# Substitutions in an antibody Fv against an ABM domain protein

The target was an ABM domain-containing protein, or possibly one domain of it. The site was a mostly helical surface bordered by loops and strands.

Target sequence: MTEVLEITTLQLAGGLTAADFIDANTDINAYLRRQPGFRWRRIVQREDRTILDIVAYDDLARARAGAAGITGEMGDSPVHDTIDHSTVDWQMTTVLQHVEGPRR

Starting Fv: VH: QVQLVESGGGVVQPGRSLRLSCAASGFTFRDYRMHWVRQAPGKGLEWVALIKRIGDKEYYSDSVKGRFTISRDNSKNTLYLQLKSLRPDDTAVYYCVGRDARKRYAYFDHWGQGTLVTVSS VL: DIQMTQSPSSLSASIGDRVTITCRASRHTYNGLNWYQHKPGRAPKLLIYESSRLHAGVPSRFSGSGSGTDFTFTISSLQPEDFATYYCQQNLFFSTAFGGGTKVDIK

Modelled complex:
Amino acid sequence: MTEVLEITTLQLAGGLTAADFIDANTDINAYLRRQPGFRWRRIVQREDRTILDIVAYDDLARARAGAAGITGEMGDSPVHDTIDHSTVDWQMTTVLQHVEGPRR
Amino acid sequence: QVQLVESGGGVVQPGRSLRLSCAASGFTFRDYRMHWVRQAPGKGLEWVALIKRIGDKEYYSDSVKGRFTISRDNSKNTLYLQLKSLRPDDTAVYYCVGRDARKRYAYFDHWGQGTLVTVSS
Amino acid sequence: DIQMTQSPSSLSASIGDRVTITCRASRHTYNGLNWYQHKPGRAPKLLIYESSRLHAGVPSRFSGSGSGTDFTFTISSLQPEDFATYYCQQNLFFSTAFGGGTKVDIK
Repeated sequence: MTEVLEITTLQLAGGLTAADFIDANTDINAYLRRQPGFRWRRIVQREDRTILDIVAYDDLARARAGAAGITGEMGDSPVHDTIDHSTVDWQMTTVLQHVEGPRR
Repeated sequence: QVQLVESGGGVVQPGRSLRLSCAASGFTFRDYRMHWVRQAPGKGLEWVALIKRIGDKEYYSDSVKGRFTISRDNSKNTLYLQLKSLRPDDTAVYYCVGRDARKRYAYFDHWGQGTLVTVSS
Repeated sequence: DIQMTQSPSSLSASIGDRVTITCRASRHTYNGLNWYQHKPGRAPKLLIYESSRLHAGVPSRFSGSGSGTDFTFTISSLQPEDFATYYCQQNLFFSTAFGGGTKVDIK
């Protein structure tokens, strides 16, 4: 069992903002909460405005199934219209180390 | 029993228009993303257009964009394709195709028998 | 926008032969590839989905593999009913793409 991060970089479709992208993700977040092995999601933005979308799963098999459903059962989601798909870079990565910060 | 039945094909002159229909039965039509796929004589399968479940968004191949319009009527379980400004290279068998949008893995679940469109002078 | 380059465009084979067909995507996606069989006068039939999953009722002599950009479809021992044209297909969010097809003829 090795934690996998699905890491996606993308540009938004012309004229859209990061807030538009976040709003369009409501159904995707609900979908992800239903996926076996889903751990967490962080959507971040670089200083050049590139979106980095990071989804953590228990293992590679769970990550692949989760990603497949984004195209399949979530293929009609409005989120897909917010993305310039020609700019998408997508990776499945294996977590080699996790260090937890101290709780306050 | 699942059925997709295309109709409206025929012989037309270049520059004319034609409307294809596809009657669906035996499955929950509104849960399917619907497509048109065509095959010209002696050629391979070519995707033409798709429409989302509720008909709010349509997408087209570059070869037909601006000339063809896909639409659906979920109350009548019917898919349509309006073909305008027809060219001889639009000659093909046109298939109505359904993809179950509830499934995790995307593939074409149901195919019609096809309807022939011939564009010639 | 994705282009699927399928090869060969045609081949001749004998009953019992191993047949291999390839598809290459113009860019990497993690969406799985589908394989269809198409015979004249009939609708295409799904054989393989998600690159390697056998559709229900499809004989085990059919198989698929690959990911990213390079995909392979194999018939381990060609049967008389397998003479047909085979197509790969990639589904995307706003489109789908078919390979050019591979016609498998009797030698």

A structure prediction model supplied every structure and binding outcome here; none was measured. Binder residues are marked HC (heavy chain) or LC (light chain), and unmarked residues belong to the target. Numbering runs sequentially along each chain, without an antibody numbering scheme. Each step modified the baseline, the best design up to that point.

## 1. HC Arg33Asp/Arg104Tyr

HC Arg33, in CDR-H1, formed a salt bridge with Asp76 and hydrogen-bonded to the Gly75 backbone. HC Arg104, in CDR-H3, lay against Ala65 and Ala68 and hydrogen-bonded to Tyr31, Gln35 and the Ala65 backbone.

The model judged the variant far less likely to bind, and it was dropped. No reliable pose emerged. Aspartate beside Asp76 plausibly replaced attraction with repulsion, although the tyrosine may also have contributed.

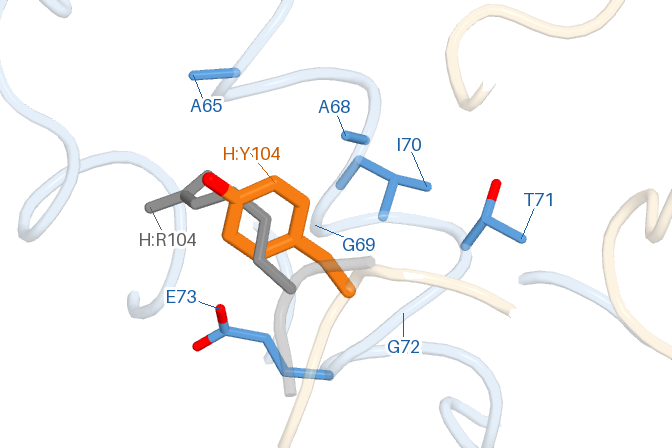
HC Arg104Tyr is overlaid on the earlier pose near Ala65, Ala68 and Glu73, with the old side chain gray, the new one orange and target residues blue. Each close-up shows one of several predicted models, with close polar atoms joined by dashes; the text goes by what most predictions agree on, which may be fewer bonds.

## 2. HC Arg104His

HC Arg104, which reached Tyr31, Gln35, Ala65 and Ala68, was now replaced alone.

This design was more likely to bind, by the model, and became the baseline. Histidine rested against Tyr31 and Gly69, kept the Ala65 backbone hydrogen bond and added one to Glu73. HC Arg99 gained a bond to the Thr71 backbone, while HC Arg53 lost its backbone bond to Asp76. A compact, polar ring probably suited this helical surface better than a long, flexible chain.

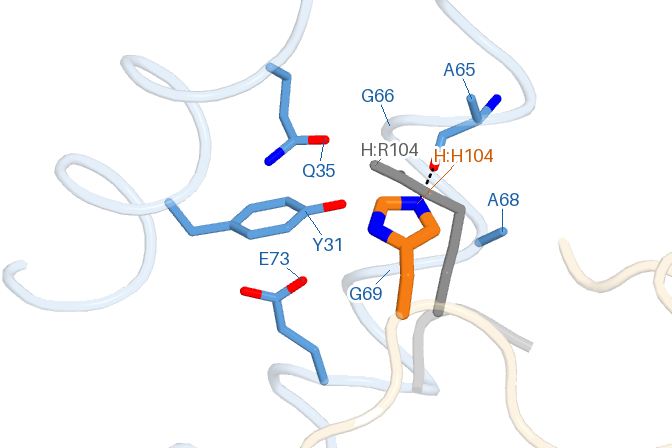
HC Arg104His is shown with Tyr31, Ala65, Gly69 and Glu73.

## 3. HC Tyr105Leu and LC Leu92Gly/Phe94Tyr

HC Tyr105 covered Ala68. In CDR-L3, LC Leu92 grazed Thr71, and LC Phe94 leaned against His80 and His85.

Predicted binding became far less likely, so the baseline stood. Without a dependable pose, the cause remained open: a lost ring, a more flexible loop or an added hydroxyl could each have disturbed the fit.

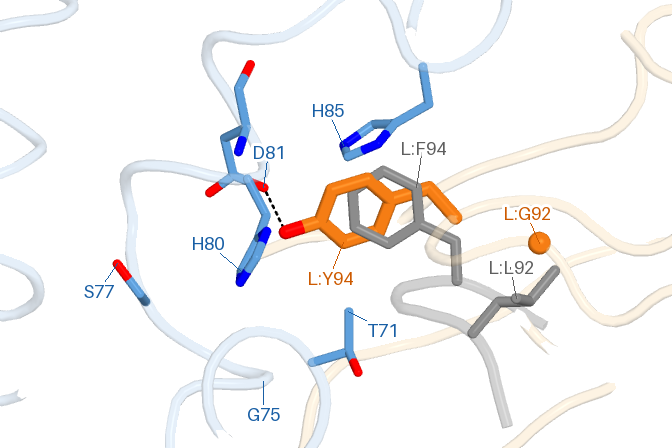
LC Leu92Gly/Phe94Tyr is shown with Thr71, His80 and His85.

## 4. HC Arg33Tyr

HC Arg33 still held its salt bridge to Asp76 and its bond to the Gly75 backbone.

The modelled likelihood of binding was about the same, and arginine stayed. Tyrosine lay across Gly75 and Asp76, hydrogen-bonding to the latter's side chain and backbone. HC Lys52 traded its Asp76 and Asp81 contacts for a Gly75 backbone bond, and HC Tyr59 lost its bond to Asp81. Gains and losses apparently balanced, suggesting that a neutral hydrogen-bond donor could serve here.

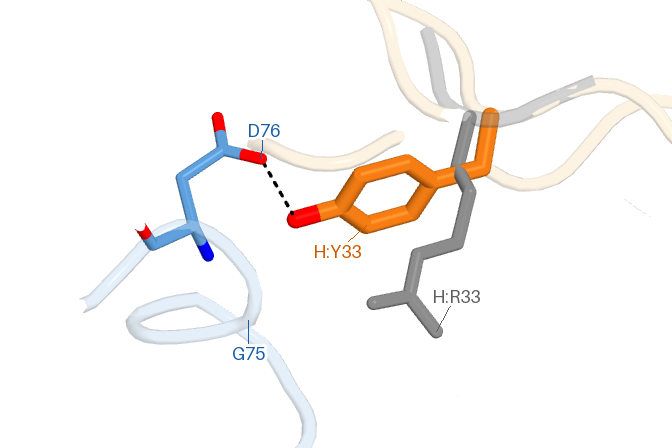
HC Arg33Tyr is shown with Gly75 and Asp76.

## 5. HC Lys57Asn

HC Lys57, in CDR-H2, formed a salt bridge with Asp81.

The model found the variant about as likely to bind, and the baseline was unchanged. Asparagine made no lasting target contact. The bridge seemed dispensable, perhaps because HC Lys52 and HC Tyr59 also engaged Asp81.

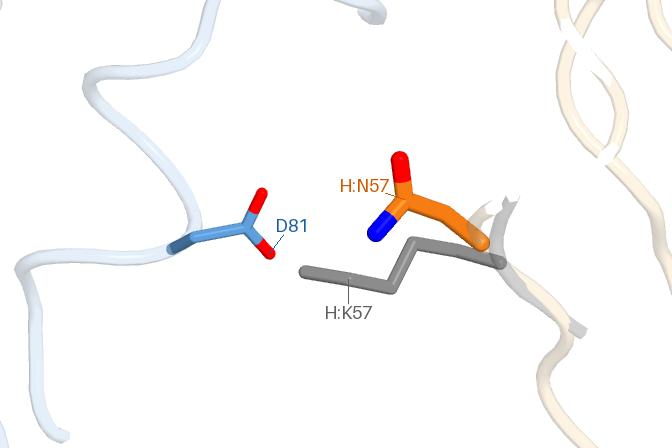
HC Lys57Asn is shown with Asp81.

## 6. HC Lys103Ser/His104Arg/Phe108Leu

Within CDR-H3, HC Lys103 bonded to Glu73 backbone to backbone, and HC His104 contacted Tyr31, Ala65, Gly69 and Glu73. HC Phe108 had no persistent target contact.

By the model, this combination was less likely to bind, and it was set aside. Serine preserved the backbone bond, and leucine made no steady contact. Arginine bonded to Tyr31 and Gln35 and formed a salt bridge with Glu73, but lacked the Ala65 bond. The result agreed with step 2's preference for histidine, without isolating it.

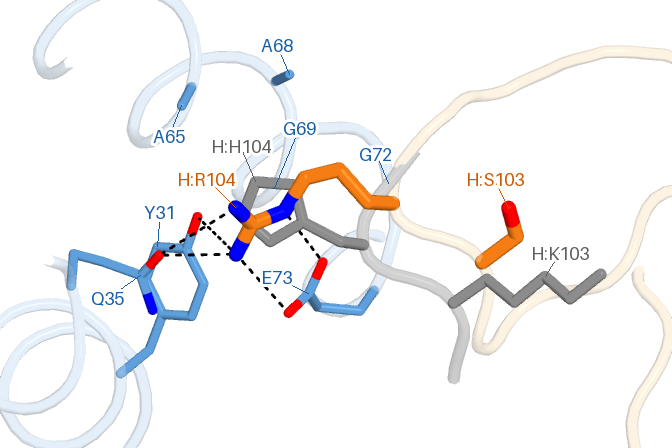
HC Lys103Ser/His104Arg is shown with Tyr31, Gln35, Ala65 and Glu73.

## 7. HC Arg99Gln/Lys103Ala

HC Arg99, in CDR-H3, hydrogen-bonded to the backbones of Thr71 and Gly72, while HC Lys103 held Glu73 through its main chain.

The pair made binding more likely in the model and entered the baseline. Glutamine only brushed Thr71 and Gly72, and alanine retained the Glu73 bond. HC Arg33 shifted its backbone partner from Gly75 to Gly72, HC Lys52 gained a bond to the Ser77 backbone, and LC Asn31 lost its bond to Thr71. Shorter side chains may have let neighbours settle, but the contacts did not clearly explain the gain.

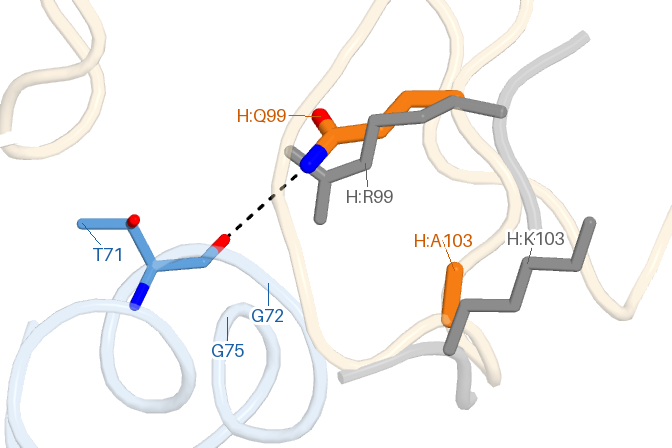
HC Arg99Gln/Lys103Ala is shown with Thr71, Gly72 and Gly75.

## 8. HC Ala106Leu and LC Tyr30Phe

HC Ala106, in CDR-H3, sat against Thr71. LC Tyr30, in CDR-L1, covered Trp90, Gln91 and Met92 and hydrogen-bonded to the Met92 backbone.

The model rated this variant less likely to bind, and neither substitution was kept. Leucine touched Thr71 and Gly72, while phenylalanine contacted Thr71 and Trp90 and lost Gln91 and Met92. HC Lys52 also lost its bonds to Asp76, Ser77 and Asp81. Added bulk at HC 106 or looser strand contact may have shifted the interface.

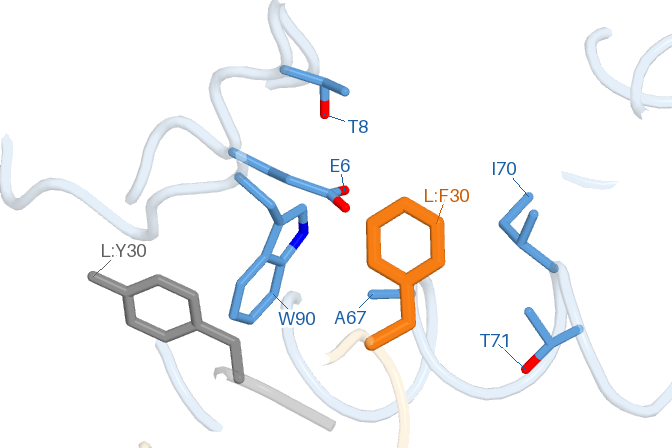
LC Tyr30Phe is shown near Ala67, Thr71 and Trp90, with the old binder overlaid on the new pose.

## 9. HC Ala101Gly and LC His28Phe/Tyr30Ile

HC Ala101, in CDR-H3, skimmed Gly72, Glu73 and Asp76. In CDR-L1, LC His28 had no stable contact, whereas LC Tyr30 covered Trp90 through Met92.

The resulting design was predicted to be more likely to bind and became the baseline. Phenylalanine took over Trp90, Gln91 and Met92, and isoleucine nestled among Glu6, Ala67, Trp90 and Met92. Glycine remained marginal. LC Arg27 gained a bond to the Val88 backbone, and LC Asn31 regained Thr71. Broader hydrophobic coverage was a likely reason, although no single substitution could be credited.

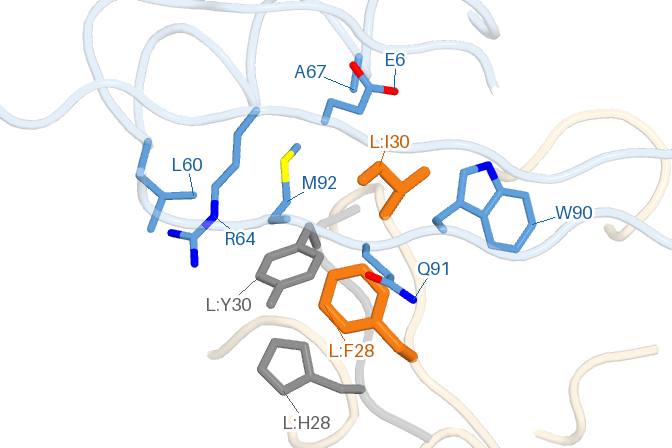
LC His28Phe/Tyr30Ile is shown with Glu6, Ala67, Trp90, Gln91 and Met92.

## 10. HC Lys52Gln/Lys57Tyr and LC Ile30Val

HC Lys52, in CDR-H2, bonded to the Asp76 and Ser77 backbones and formed a salt bridge with Asp81. HC Lys57 rested against Asp81, and LC Ile30 touched Glu6, Ala67, Trp90 and Met92.

Binding was far less likely, by the model, and the variant was discarded. Its pose was uncertain. Removing both positive charges near Asp81 was a plausible cause, though the smaller valine may also have mattered.

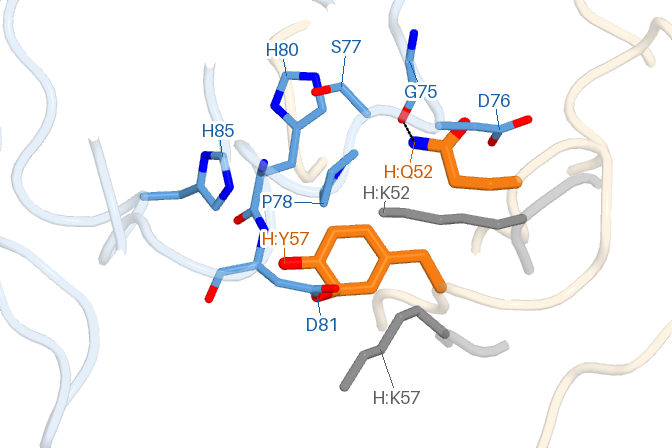
HC Lys52Gln/Lys57Tyr is shown with Asp76, Ser77 and Asp81.

## 11. HC Lys52Glu and LC Phe93Leu

HC Lys52 linked Asp76, Ser77 and Asp81. LC Phe93, in CDR-L3, lay against Thr71, Gly75 and His80.

The model considered this pair far less likely to bind, leaving the baseline intact. It could not place the variant reliably. Glutamate would probably repel the nearby aspartates, and leucine might cover less surface than the ring.

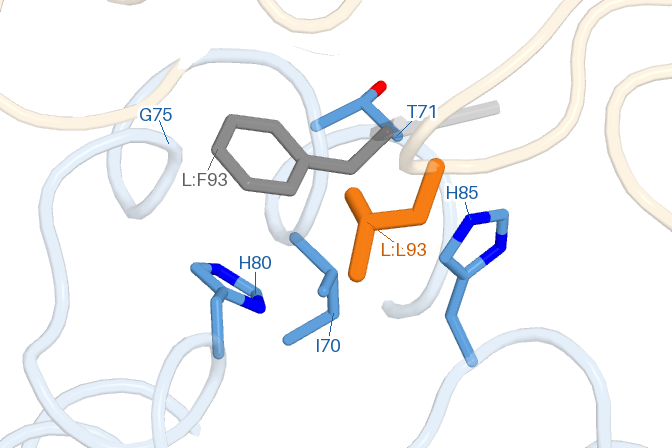
LC Phe93Leu is shown with Thr71, Gly75 and His80.

## 12. HC Ala103Glu

HC Ala103 contacted Glu73 through a bond between backbones.

Binding was predicted to be about equally likely, so alanine remained. Glutamate kept the same bond, as lysine and serine had, suggesting that the main chain did the work here.

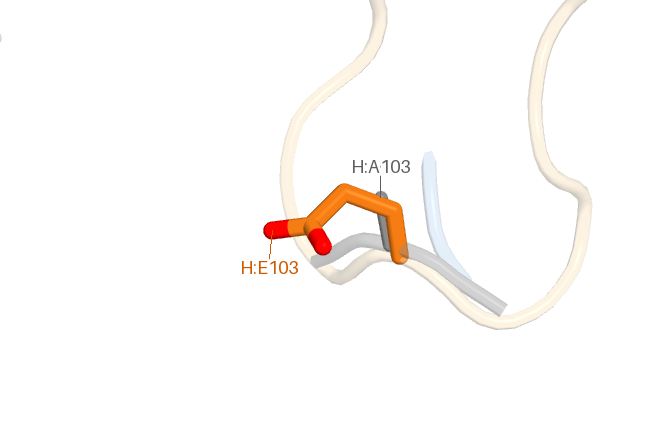
HC Ala103Glu is shown with no target residue close enough to be drawn.

## 13. HC Gln99His and LC Asn31Leu

HC Gln99 lightly touched Thr71 and Gly72, and LC Asn31, in CDR-L1, hydrogen-bonded to Thr71.

These substitutions left the design less likely to bind in the model and were not retained. Histidine grazed Thr71, and leucine rested against it without a hydrogen bond. HC His104 lost a backbone bond to Glu73, HC Ala106 lost Thr71, and LC Phe28 lost Met92. Either change may have unsettled the fit around Thr71.

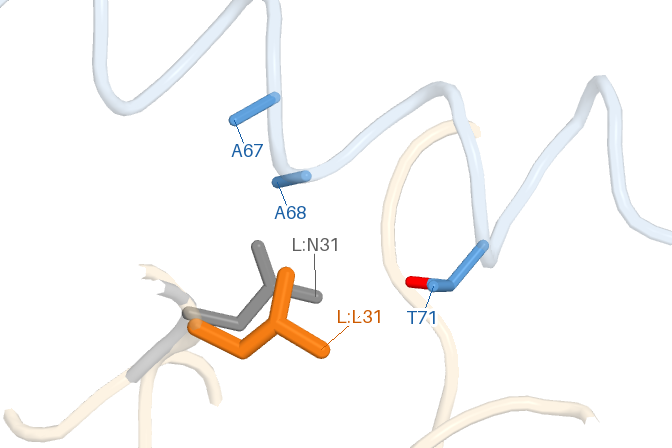
LC Asn31Leu is shown with Ala67, Ala68 and Thr71.

## 14. HC Gly101Asp/Ala106Arg

HC Gly101 made glancing contact with Gly72 and Glu73, while HC Ala106 abutted Thr71.

The computed chance of binding fell sharply, and the baseline held. No trustworthy pose was found. Aspartate may have repelled Glu73, or arginine may have crowded Thr71, echoing the enlargement in step 8.

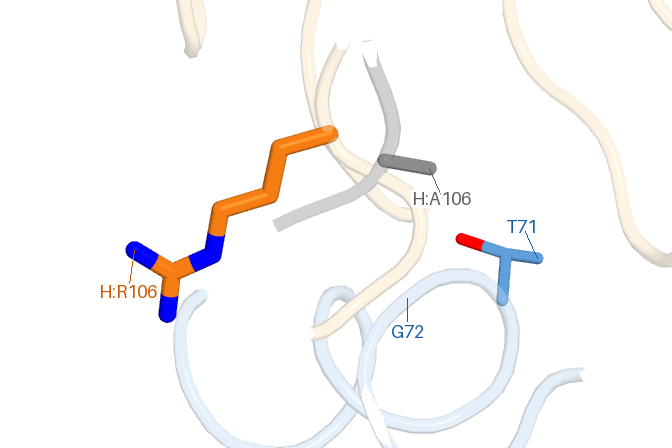
HC Ala106Arg is overlaid on the earlier pose beside Thr71 and Gly72.

## 15. HC Lys52Thr/Gly101Arg and LC Phe28Tyr

HC Lys52 engaged Asp76, Ser77 and Asp81, HC Gly101 skirted Gly72 and Glu73, and LC Phe28 covered Trp90 through Met92.

By the model, the variant was far less likely to bind, and it was abandoned. Its placement was unresolved. Threonine lacked lysine's reach and charge, a possible cause that could not be separated from the other substitutions.

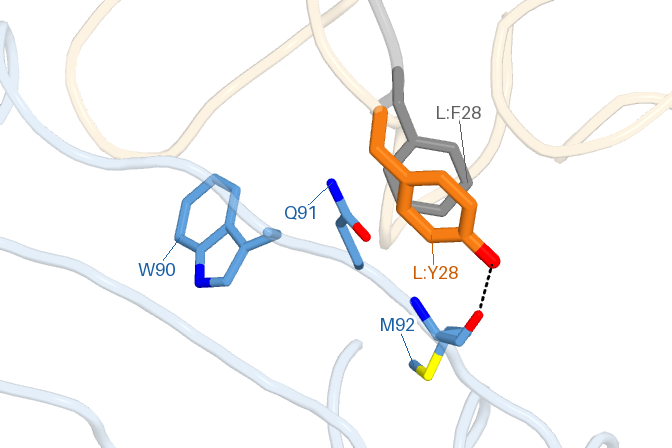
LC Phe28Tyr is shown with Trp90, Gln91 and Met92.

## 16. HC His104Phe and LC Asn31Ser/Leu92His

HC His104 touched Tyr31 and Gly69 and hydrogen-bonded to Ala65 and Glu73. LC Asn31 bonded to Thr71, and LC Leu92 lay against Trp90.

The model made this design far less likely to bind, so the baseline survived. Phenylalanine occupied the same patch but kept only the main-chain hydrogen bond to Glu73. Serine lost Thr71 and merely brushed Ala68, while the new histidine touched and hydrogen-bonded to Trp90. The lost polar contacts probably outweighed the new ones.

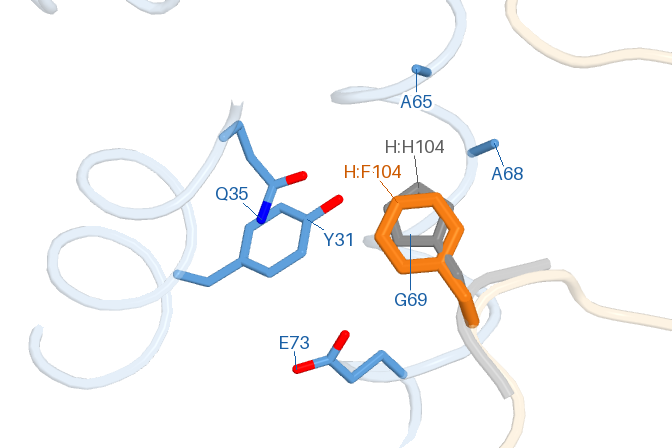
HC His104Phe is shown with Tyr31, Ala65, Gly69 and Glu73.

## The final design

The best design came from step 9 and carried HC Arg99Gln/Ala101Gly/Lys103Ala/Arg104His and LC His28Phe/Tyr30Ile. By the model, it was far more likely to bind than the starting Fv, with a confidently predicted interface.

Final Fv: VH: QVQLVESGGGVVQPGRSLRLSCAASGFTFRDYRMHWVRQAPGKGLEWVALIKRIGDKEYYSDSVKGRFTISRDNSKNTLYLQLKSLRPDDTAVYYCVGQDGRAHYAYFDHWGQGTLVTVSS VL: DIQMTQSPSSLSASIGDRVTITCRASRFTINGLNWYQHKPGRAPKLLIYESSRLHAGVPSRFSGSGSGTDFTFTISSLQPEDFATYYCQQNLFFSTAFGGGTKVDIK

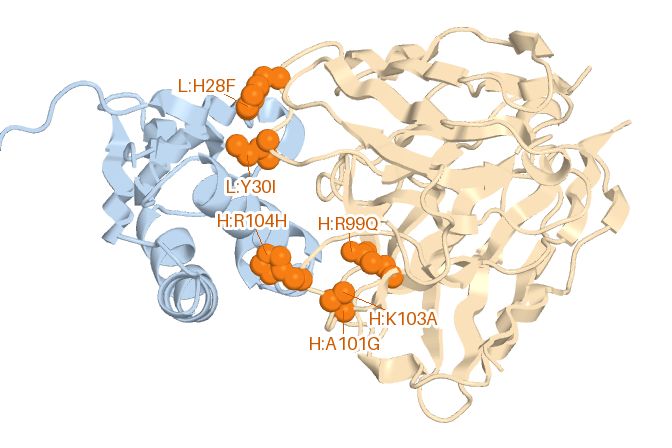
The final complex is shown with the target pale blue, the binder pale orange and side chains that differ from the start as orange spheres.

## What the target wanted

The predictions favored positive charges and hydrogen-bond donors facing Asp76 and Asp81, supplied by HC Arg33, Lys52, Arg53 and Tyr59. Tyrosine was tolerated at HC 33, and asparagine at HC 57. Along the helix, they favored a compact, polar histidine at HC 104, the only improvement isolated by a single substitution. HC 103 worked through its backbone and accepted different side chains.

Evidence elsewhere came from combined substitutions. It favored small residues at HC 101 and 106, asparagine at LC 31 for Thr71, hydrophobic LC Phe28 and Ile30 over Trp90 and Met92, and aromatic LC Phe93 and Phe94 near His80. The predictions argued for avoiding acidic residues opposite the aspartates, replacement of HC Lys52, extra bulk at HC 106, and loss of hydrogen-bonding side chains at HC 104 and LC 31.